Side-chain requirements for a minibinder against a yippee-like protein

The chosen site on the yippee-like protein from leotiomyceta posed a problem of mixed chemistry. Much of it consisted of loops, where hydrophobic side chains lay among charged groups and exposed backbone. A binder had to cover the nonpolar surface while supplying partners for the polar groups it displaced from water.

The target sequence was: MGLQYPEYLDDHPDVFACNHCKAHFAYLKDIISQNFRGQHGKAFLFHRVANFELSEPTERNMTTGRHIVRDVMCKGCHRTVGWKYDKAYETSEKYKEGKFILEQELLVHIKDPSKFCQQ

The starting design, a helical minibinder of 73 residues, was: SLAALERAREEAAKYQTFEDFLAYAKRMLREWRAEGKSDETIAQLKVVFIEVYEANRSKFGNNESRLMIALNQ

This is the structural model for those sequences.
């Protein structure tokens, strides 16, 4: 079931959204770490993300070891915006399991999204 | 450092109220940052507190947003 305007994250200030179609992905408050890198620079590790679709899982050898990941795609425009960690084989990396990476370059920061909804 | 994370997990789970748990989590993050722990280690500690909160939701109540705000101050 597709939604024209799926979820609006307007319960807290500071939302990251798709830079192309403006679908809301995550609150700033849900960042776990800003010290990640994606294909095009800085990336953020998030506790939770909205308005996404997932690819099939793929095993990848990453600089921090083997992982099983899924591409995270924007529900609105279908562009790949990051990945989700399904499994980390190294014990030191297991904190990532179930968490999302979104690439900073593919996001826009919306302050006070309730203003958008109330105009 | 795995042993330190597990000690923090065990200690955090002992608190009986969200307020005391939150105060402990904030104190640990401040102390670990002051000790120069890496951003990765700080992220691991944040996840430990998220997991303890989720495992103890009945006694800590509906306070996830307050926890996430505090972890990122």
């Amino acid at each position: 079931m597709g939604l024209q305007y799926p979820e609006y994250l307007d319960d807290h200030p500071d939302v990251f959204a798709c830079n192309h179609c403006k679908a809301h992905f995550a609150y700033l408050k849900d960042i776990i770490s800003q010290n990640f890198r994606g294909q095009h620079g800085k990336a953020f590790l998030f506790h939770r993300v909205a308005n996404f679709e997932l690819s099939e899982p793929t095993e990848r050898n990453m600089t921090t070891g083997r992982h099983i990941v899924r591409d995270v795609m924007c529900k609105g425009c279908h562009r790949t915006v990051g990945w989700k960690y399904d499994k980390a084989y190294e014990t030191s990396e297991k904190y990532k399991e179930g968490k999302f990476i979104l690439e900073q370059e593919l996001l826009v920061h919306i302050k006070d999204p309730s203003k958008f909804c109330q105009q | 450092s795995l042993a330190a994370l597990e000690r923090a997990r065990e200690e955090a789970a002992k608190y009986q109220t969200f307020e005391d748990f939150l105060a402990y989590a904030k104190r640990m993050l401040r102390e670990w940052r002051a000790e120069g722990k890496s951003d990765e280690t700080i992220a691991q500690l944040k996840v430990v507190f998220i997991e303890v909160y989720e495992a103890n939701r009945s006694k800590f109540g509906n306070n996830e947003s307050r926890l996430m705000i505090a972890l990122n101050q």

All structures and effects reported here came from computational prediction, and none was confirmed by experiment. In the starting model, binder helix 3 lay against target Ile32, Asn35, His47, Ser92 and Tyr95, while helix 4 met target His12, Lys29 to Ile31, His47 and Arg48. Each design carried one mutation in the binder and was compared with the parent, meaning the best design up to that point.

Ala4Glu introduced a charge in helix 1, where the alanine had no consistent contact with the target. The mutation was predicted to impair binding severely. The variant could not be placed reliably on the target, a result the contacts did not explain. Glutamate may have disturbed the binder itself, or the starting pose may have been only marginally stable.

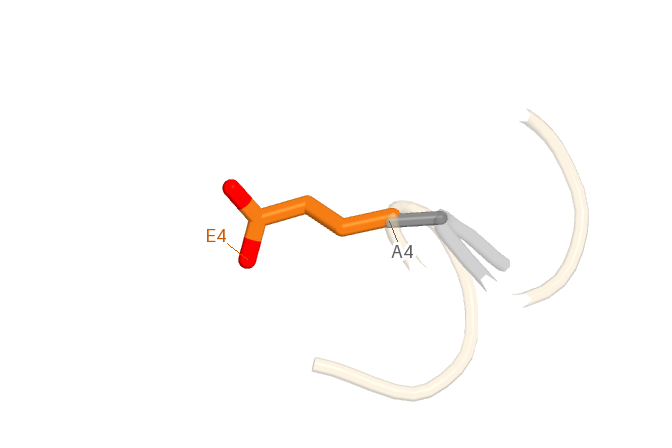
Ala4Glu is shown with the old side chain in gray and the new one in orange, while target residues, blue in these close-ups, are too distant to appear. In every panel, a dashed line is a polar contact in that particular model; only those that persist from model to model count as bonds in the text.

Met68Tyr changed a helix 4 residue that rested against target Lys29, Asp30 and His47. The variant was expected to bind far less avidly than the parent. No dependable model of the complex emerged. Methionine can bend to fit between neighboring side chains, and a rigid aromatic ring may have been too bulky for that space.

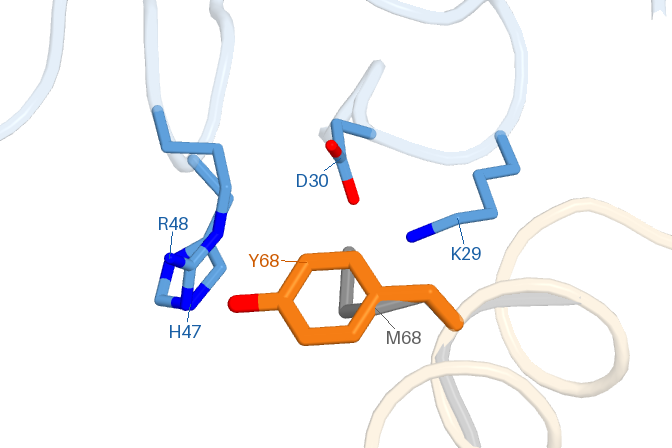
Met68Tyr is overlaid on the parent's pose beside target Lys29, Asp30, His47 and Arg48.

Ile50Phe enlarged a hydrophobic side chain in helix 3 that lay against target His47. It was predicted to be a strongly affinity-reducing change. The variant's position on the target was uncertain, so no new contacts could be assigned. Phenylalanine preserved the nonpolar character, which suggested that its size or shape was the difficulty.

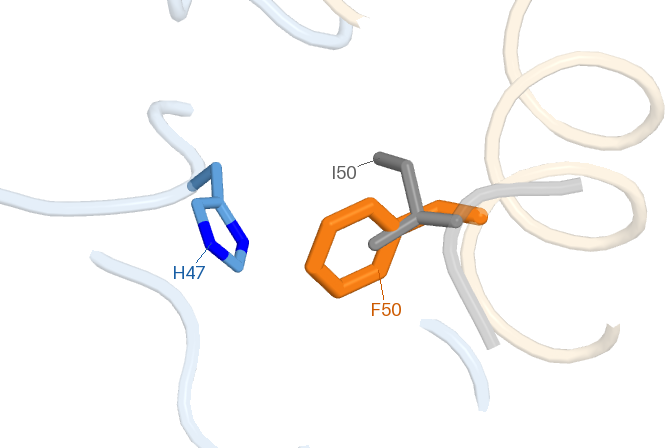
Ile50Phe is shown with target His47.

Glu64Pro replaced a helix 4 glutamate that formed a hydrogen bond with target His47 and a salt bridge with target Arg48. The variant was computed to be a much worse binder than the parent, and it adopted no well-defined pose. Proline could supply neither interaction, and because it lacks a backbone NH and restricts the chain, it may also have distorted the helix.

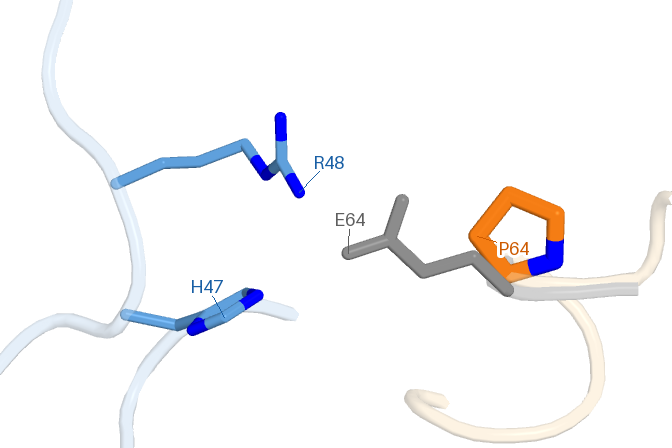
Glu64Pro is overlaid on the parent's pose beside target His47 and Arg48.

Asp39Glu lengthened an acidic side chain in helix 3 that touched target Asn35. Its expected effect was to weaken binding greatly. The modelled binding mode became unreliable even though the charge was retained. The extra methylene may have fitted poorly beside target Asn35, although the contacts offered little to account for so large an effect.

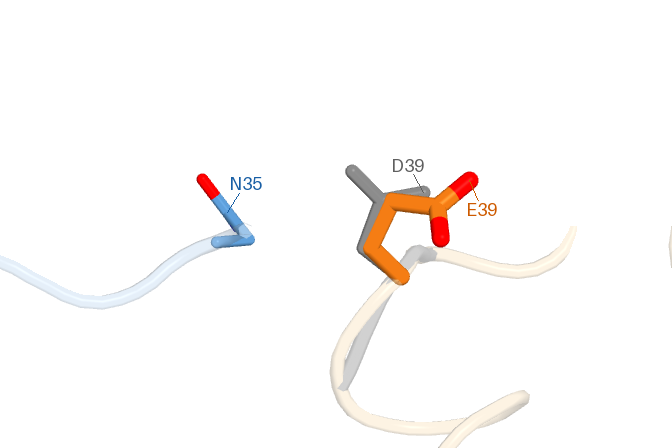
Asp39Glu is overlaid on the parent's pose beside target Asn35.

Ser65Asp altered a helix 4 serine that hydrogen-bonded to target His12 and touched target Lys29. The mutation was computed to impair binding by a wide margin. No credible arrangement of the complex was found. Although the nearby lysine might have been expected to welcome an acid, aspartate is larger than serine, costlier to remove from water, and unable to donate a hydrogen bond as a hydroxyl can.

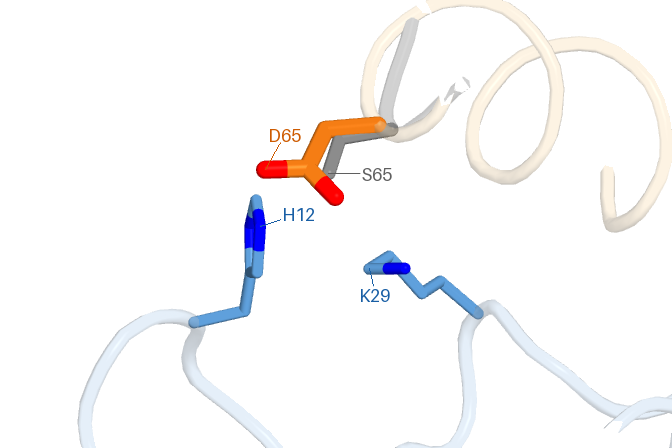
Ser65Asp is overlaid on the parent's pose beside target His12 and Lys29.

Asp39Gln put a longer, neutral amide in place of the aspartate next to target Asn35. This variant was predicted to bind much less avidly than the parent, and its placement was again unresolved. Glutamate and glutamine differ in charge but share their length, so added reach was a plausible common cause.

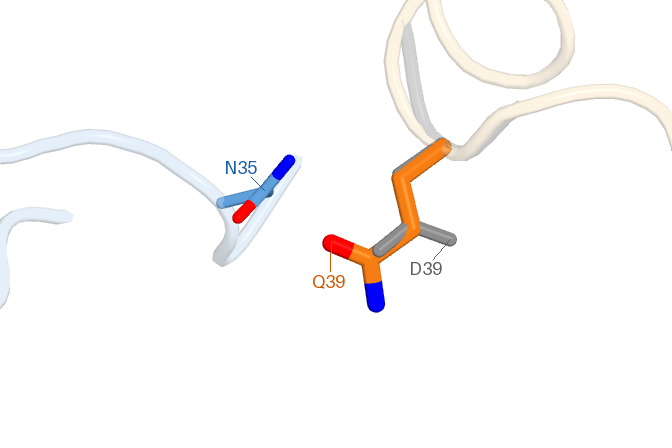
Asp39Gln is overlaid on the parent's pose beside target Asn35.

Lys46Glu reversed the charge of a helix 3 residue that hydrogen-bonded to the backbone of target Ile32. The change was modelled as sharply affinity-reducing, and it left the binder without a trustworthy pose. Lysine can donate a hydrogen bond to a backbone carbonyl, whereas a carboxylate cannot and would tend to repel that oxygen.

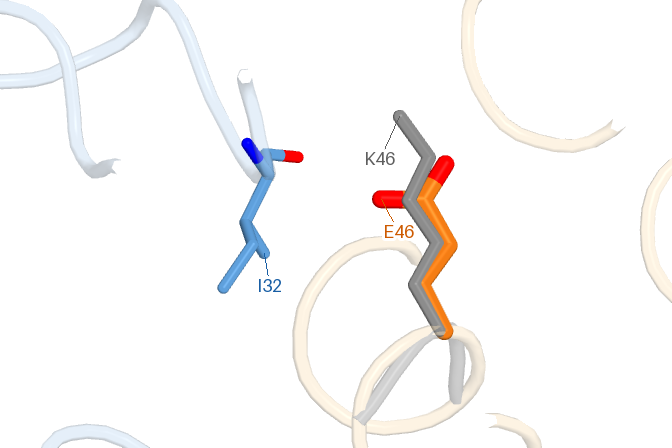
Lys46Glu is overlaid on the parent's pose beside target Ile32.

Asp39His substituted an imidazole ring for the carboxylate that met target Asn35. The variant was predicted to be a far poorer binder than the parent, with no dependable contacts to interpret. Every replacement tested here was larger than aspartate and fared badly, consistent with a need for a short side chain. However, the similar result for the remote Ala4Glu cautioned against reading such large losses as purely local effects.

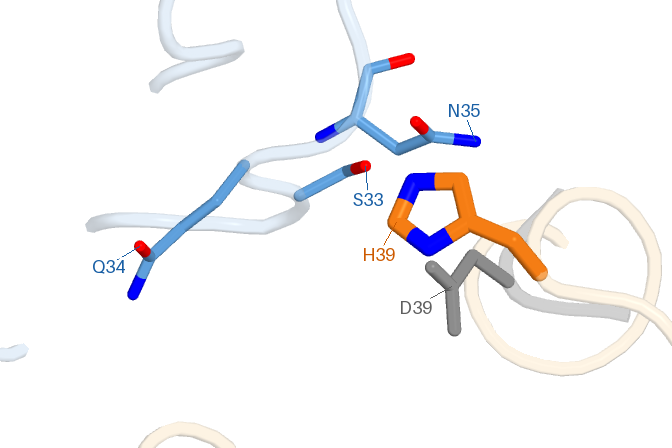
Asp39His is shown with target Ser33, Gln34 and Asn35.

Glu51Asp shortened an acidic side chain in helix 3 that had no persistent contact with the target. Its computed effect was to strengthen binding, and the variant became the parent. Asp51 likewise made no steady contact. Elsewhere, binder Arg57 now lay near target Arg48, a pairing of like charges that would ordinarily be unfavorable. The contacts therefore did not explain the gain, which may have arisen from a small adjustment of the helix.

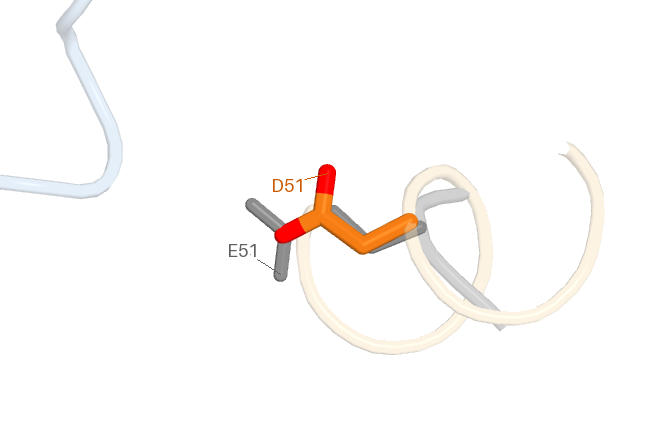
Glu51Asp is shown with no target residue close enough to be drawn.

Arg57Glu reversed the charge of the helix 3 arginine that had come near target Arg48. The mutation was predicted to improve binding, and it was carried forward together with Glu51Asp. Glu57 formed no lasting contact with the target. The benefit was thus more plausibly due to relief of repulsion between the arginines than to a new salt bridge.

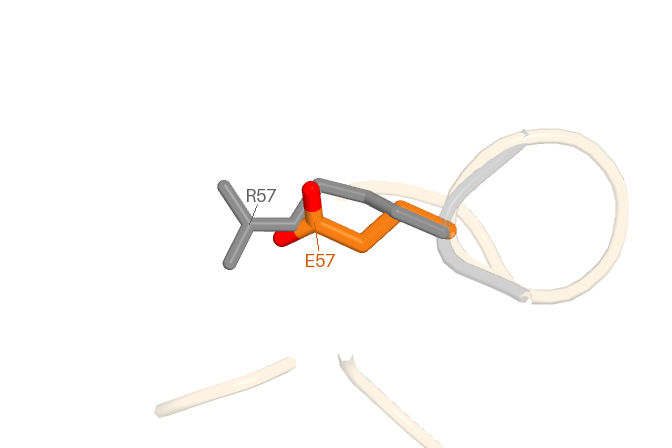
Arg57Glu is shown without target residues, none being within drawing range.

Asn72His changed a helix 4 residue that hydrogen-bonded to the backbone of target Lys29 and Ile31 and also leaned against Ile31. The variant was expected to bind less avidly than the parent. His72 lost those hydrogen bonds and instead touched target Leu28 and Lys29, while binder Met68 gained contact with target Lys29. The new packing apparently could not replace a compact amide, whose donor and acceptor groups are well suited to exposed loop backbone.

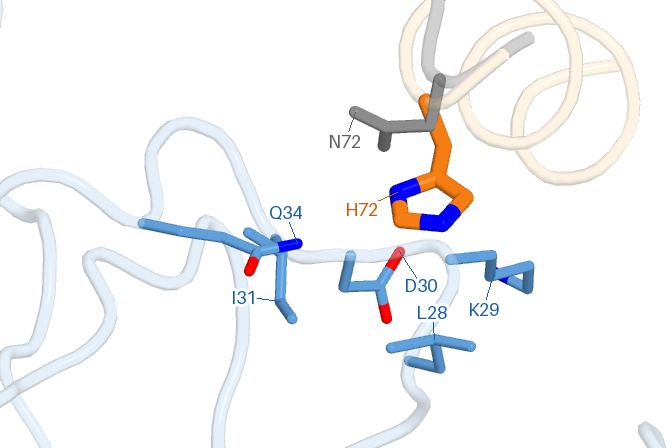
Asn72His is shown with target Leu28, Lys29, Asp30, Ile31 and Gln34.

Gln44Asn shortened a helix 3 amide that hydrogen-bonded to the backbone of target Ser92 and lay against target Tyr95. It was predicted to be an affinity-reducing change. Asn44 kept both interactions, so no lost contact accounted for the decline. The shorter side chain may have covered less of the tyrosine ring or reached the backbone only with some strain.

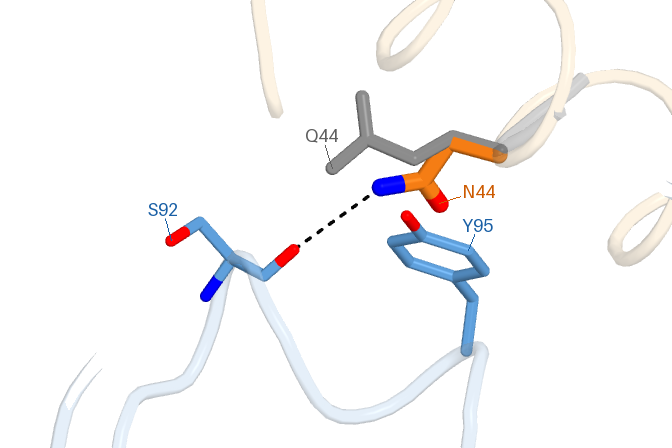
Gln44Asn is shown with target Ser92 and Tyr95.

Ile50Val removed a carbon from the helix 3 residue that, in the current parent, contacted both Ile32 and His47 of the target. The variant was computed to be a worse binder than the parent. Val50 no longer reached target Ile32 and only grazed target His47. Together with the phenylalanine result, this suggested a space that isoleucine filled closely, with valine too small and an aromatic ring too large.

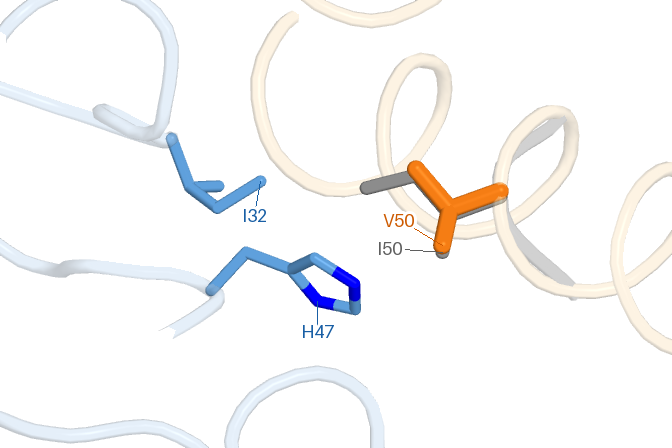
Ile50Val is shown with target Ile32 and His47.

Asn62Lys added a positive charge in the binder loop before helix 4, where the asparagine made no regular contact with the target. Its predicted effect was to strengthen binding, and the variant became the parent, retaining Glu51Asp and Arg57Glu. Lys62 also stayed clear of the target, leaving the gain unexplained by contacts. An influence on the loop, and through it on the placement of helix 4, was one possibility.

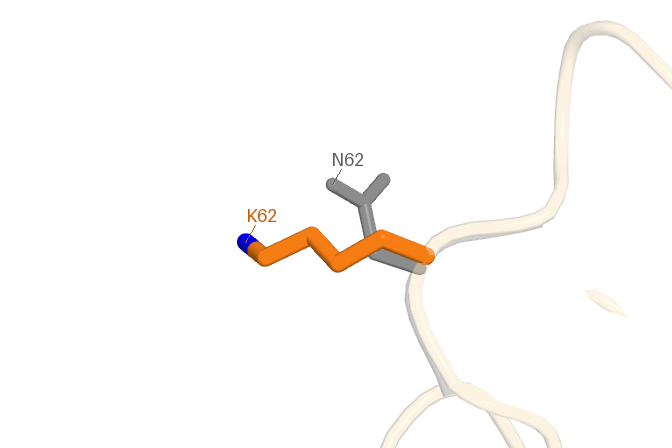
Asn62Lys is shown with no target residue near enough to appear.

Gln44Met exchanged the amide that engaged target Ser92 and Tyr95 for a nonpolar side chain of similar length. The mutation made little difference to predicted binding and was not retained. Met44 touched both target residues without the hydrogen bond, and binder Ala43 lost contact with target Tyr95. Since asparagine kept the hydrogen bond yet fared worse, reach and packing appeared to matter more here than polarity.

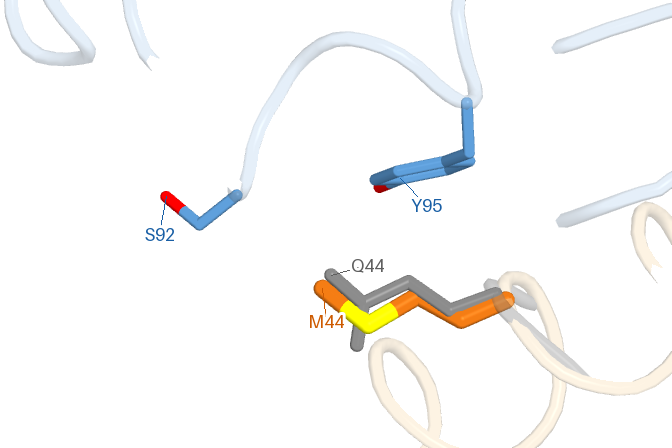
Gln44Met is shown with target Ser92 and Tyr95.

Glu40Ser replaced a helix 3 glutamate that rested on target Tyr95 but lay close to the like charge of target Glu93. The variant was expected to bind about as well as the parent and was not carried forward. Ser40 removed the charge conflict but only brushed target Tyr95. Binder Asp39 gained a hydrogen bond to target Asn35, while binder Gln44 lost its bond to the backbone of target Ser92. These gains and losses may have cancelled.

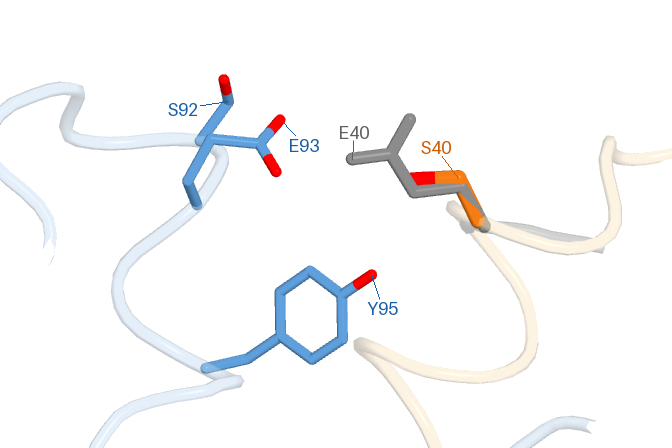
Glu40Ser is shown with target Ser92, Glu93 and Tyr95.

Glu54Gln neutralized a helix 3 glutamate that hydrogen-bonded to target His47 in the parent. The change was modelled as roughly affinity-neutral, and the parent was kept. Gln54 made only glancing contact with target His47 and Arg48. The hydrogen bond therefore seemed to contribute little, perhaps because binder Glu64 also engaged that histidine.

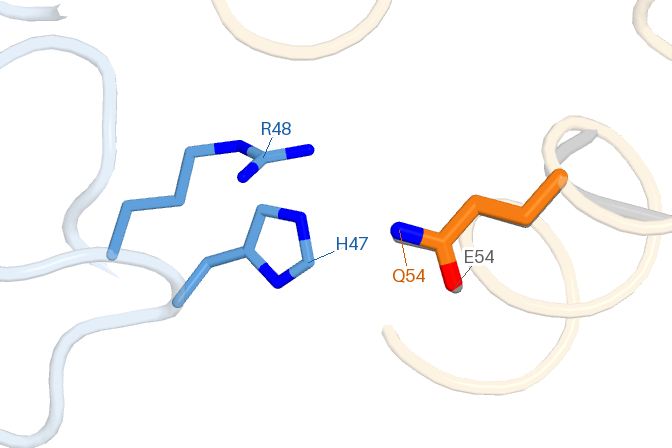
Glu54Gln is shown with target His47 and Arg48.

The best design overall combined Glu51Asp, Arg57Glu and Asn62Lys. It was predicted to bind far better than the starting design, and its interface was modelled with confidence.

Its sequence was: SLAALERAREEAAKYQTFEDFLAYAKRMLREWRAEGKSDETIAQLKVVFIDVYEANESKFGKNESRLMIALNQ

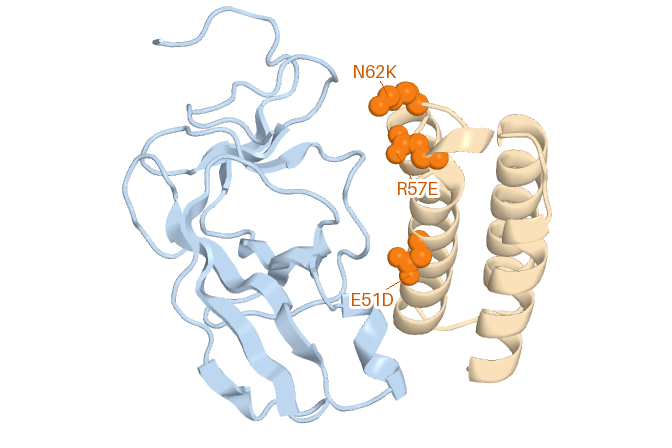
The whole final complex is shown with the target in pale blue, the binder in pale orange, and the side chains that differ from the start as orange spheres.

The predictions favored a closely fitted aliphatic center, with binder Ile50 against target Ile32 and His47 and flexible Met68 against target Asp30 and His47. Binder Ala43, Val47 and Ile69 added packing but were not varied. Position 44 favored a long side chain, glutamine or methionine, beside target Tyr95. Around this center, the preferred polar groups were a lysine donor at 46 and an asparagine amide at 72 for the target's loop backbone, glutamate at 64 for target His47 and Arg48, a small hydroxyl at 65 for target His12, and a short aspartate at 39 beside target Asn35. Positions 40 and 54 each tolerated a neutral polar replacement.

All of the predicted gains came from positions whose new residues made no steady contact with the target, and only the removal of a positive charge near target Arg48 had an evident explanation. The predictions argued against that charge at binder position 57, aromatic rings at 50, 68 or 72, shorter side chains at 44 or 50, larger ones at 39, acids at 4, 46 or 65, and proline at 64. The largest penalties were all obtained on the possibly fragile starting design, so their chemical causes remained the least certain.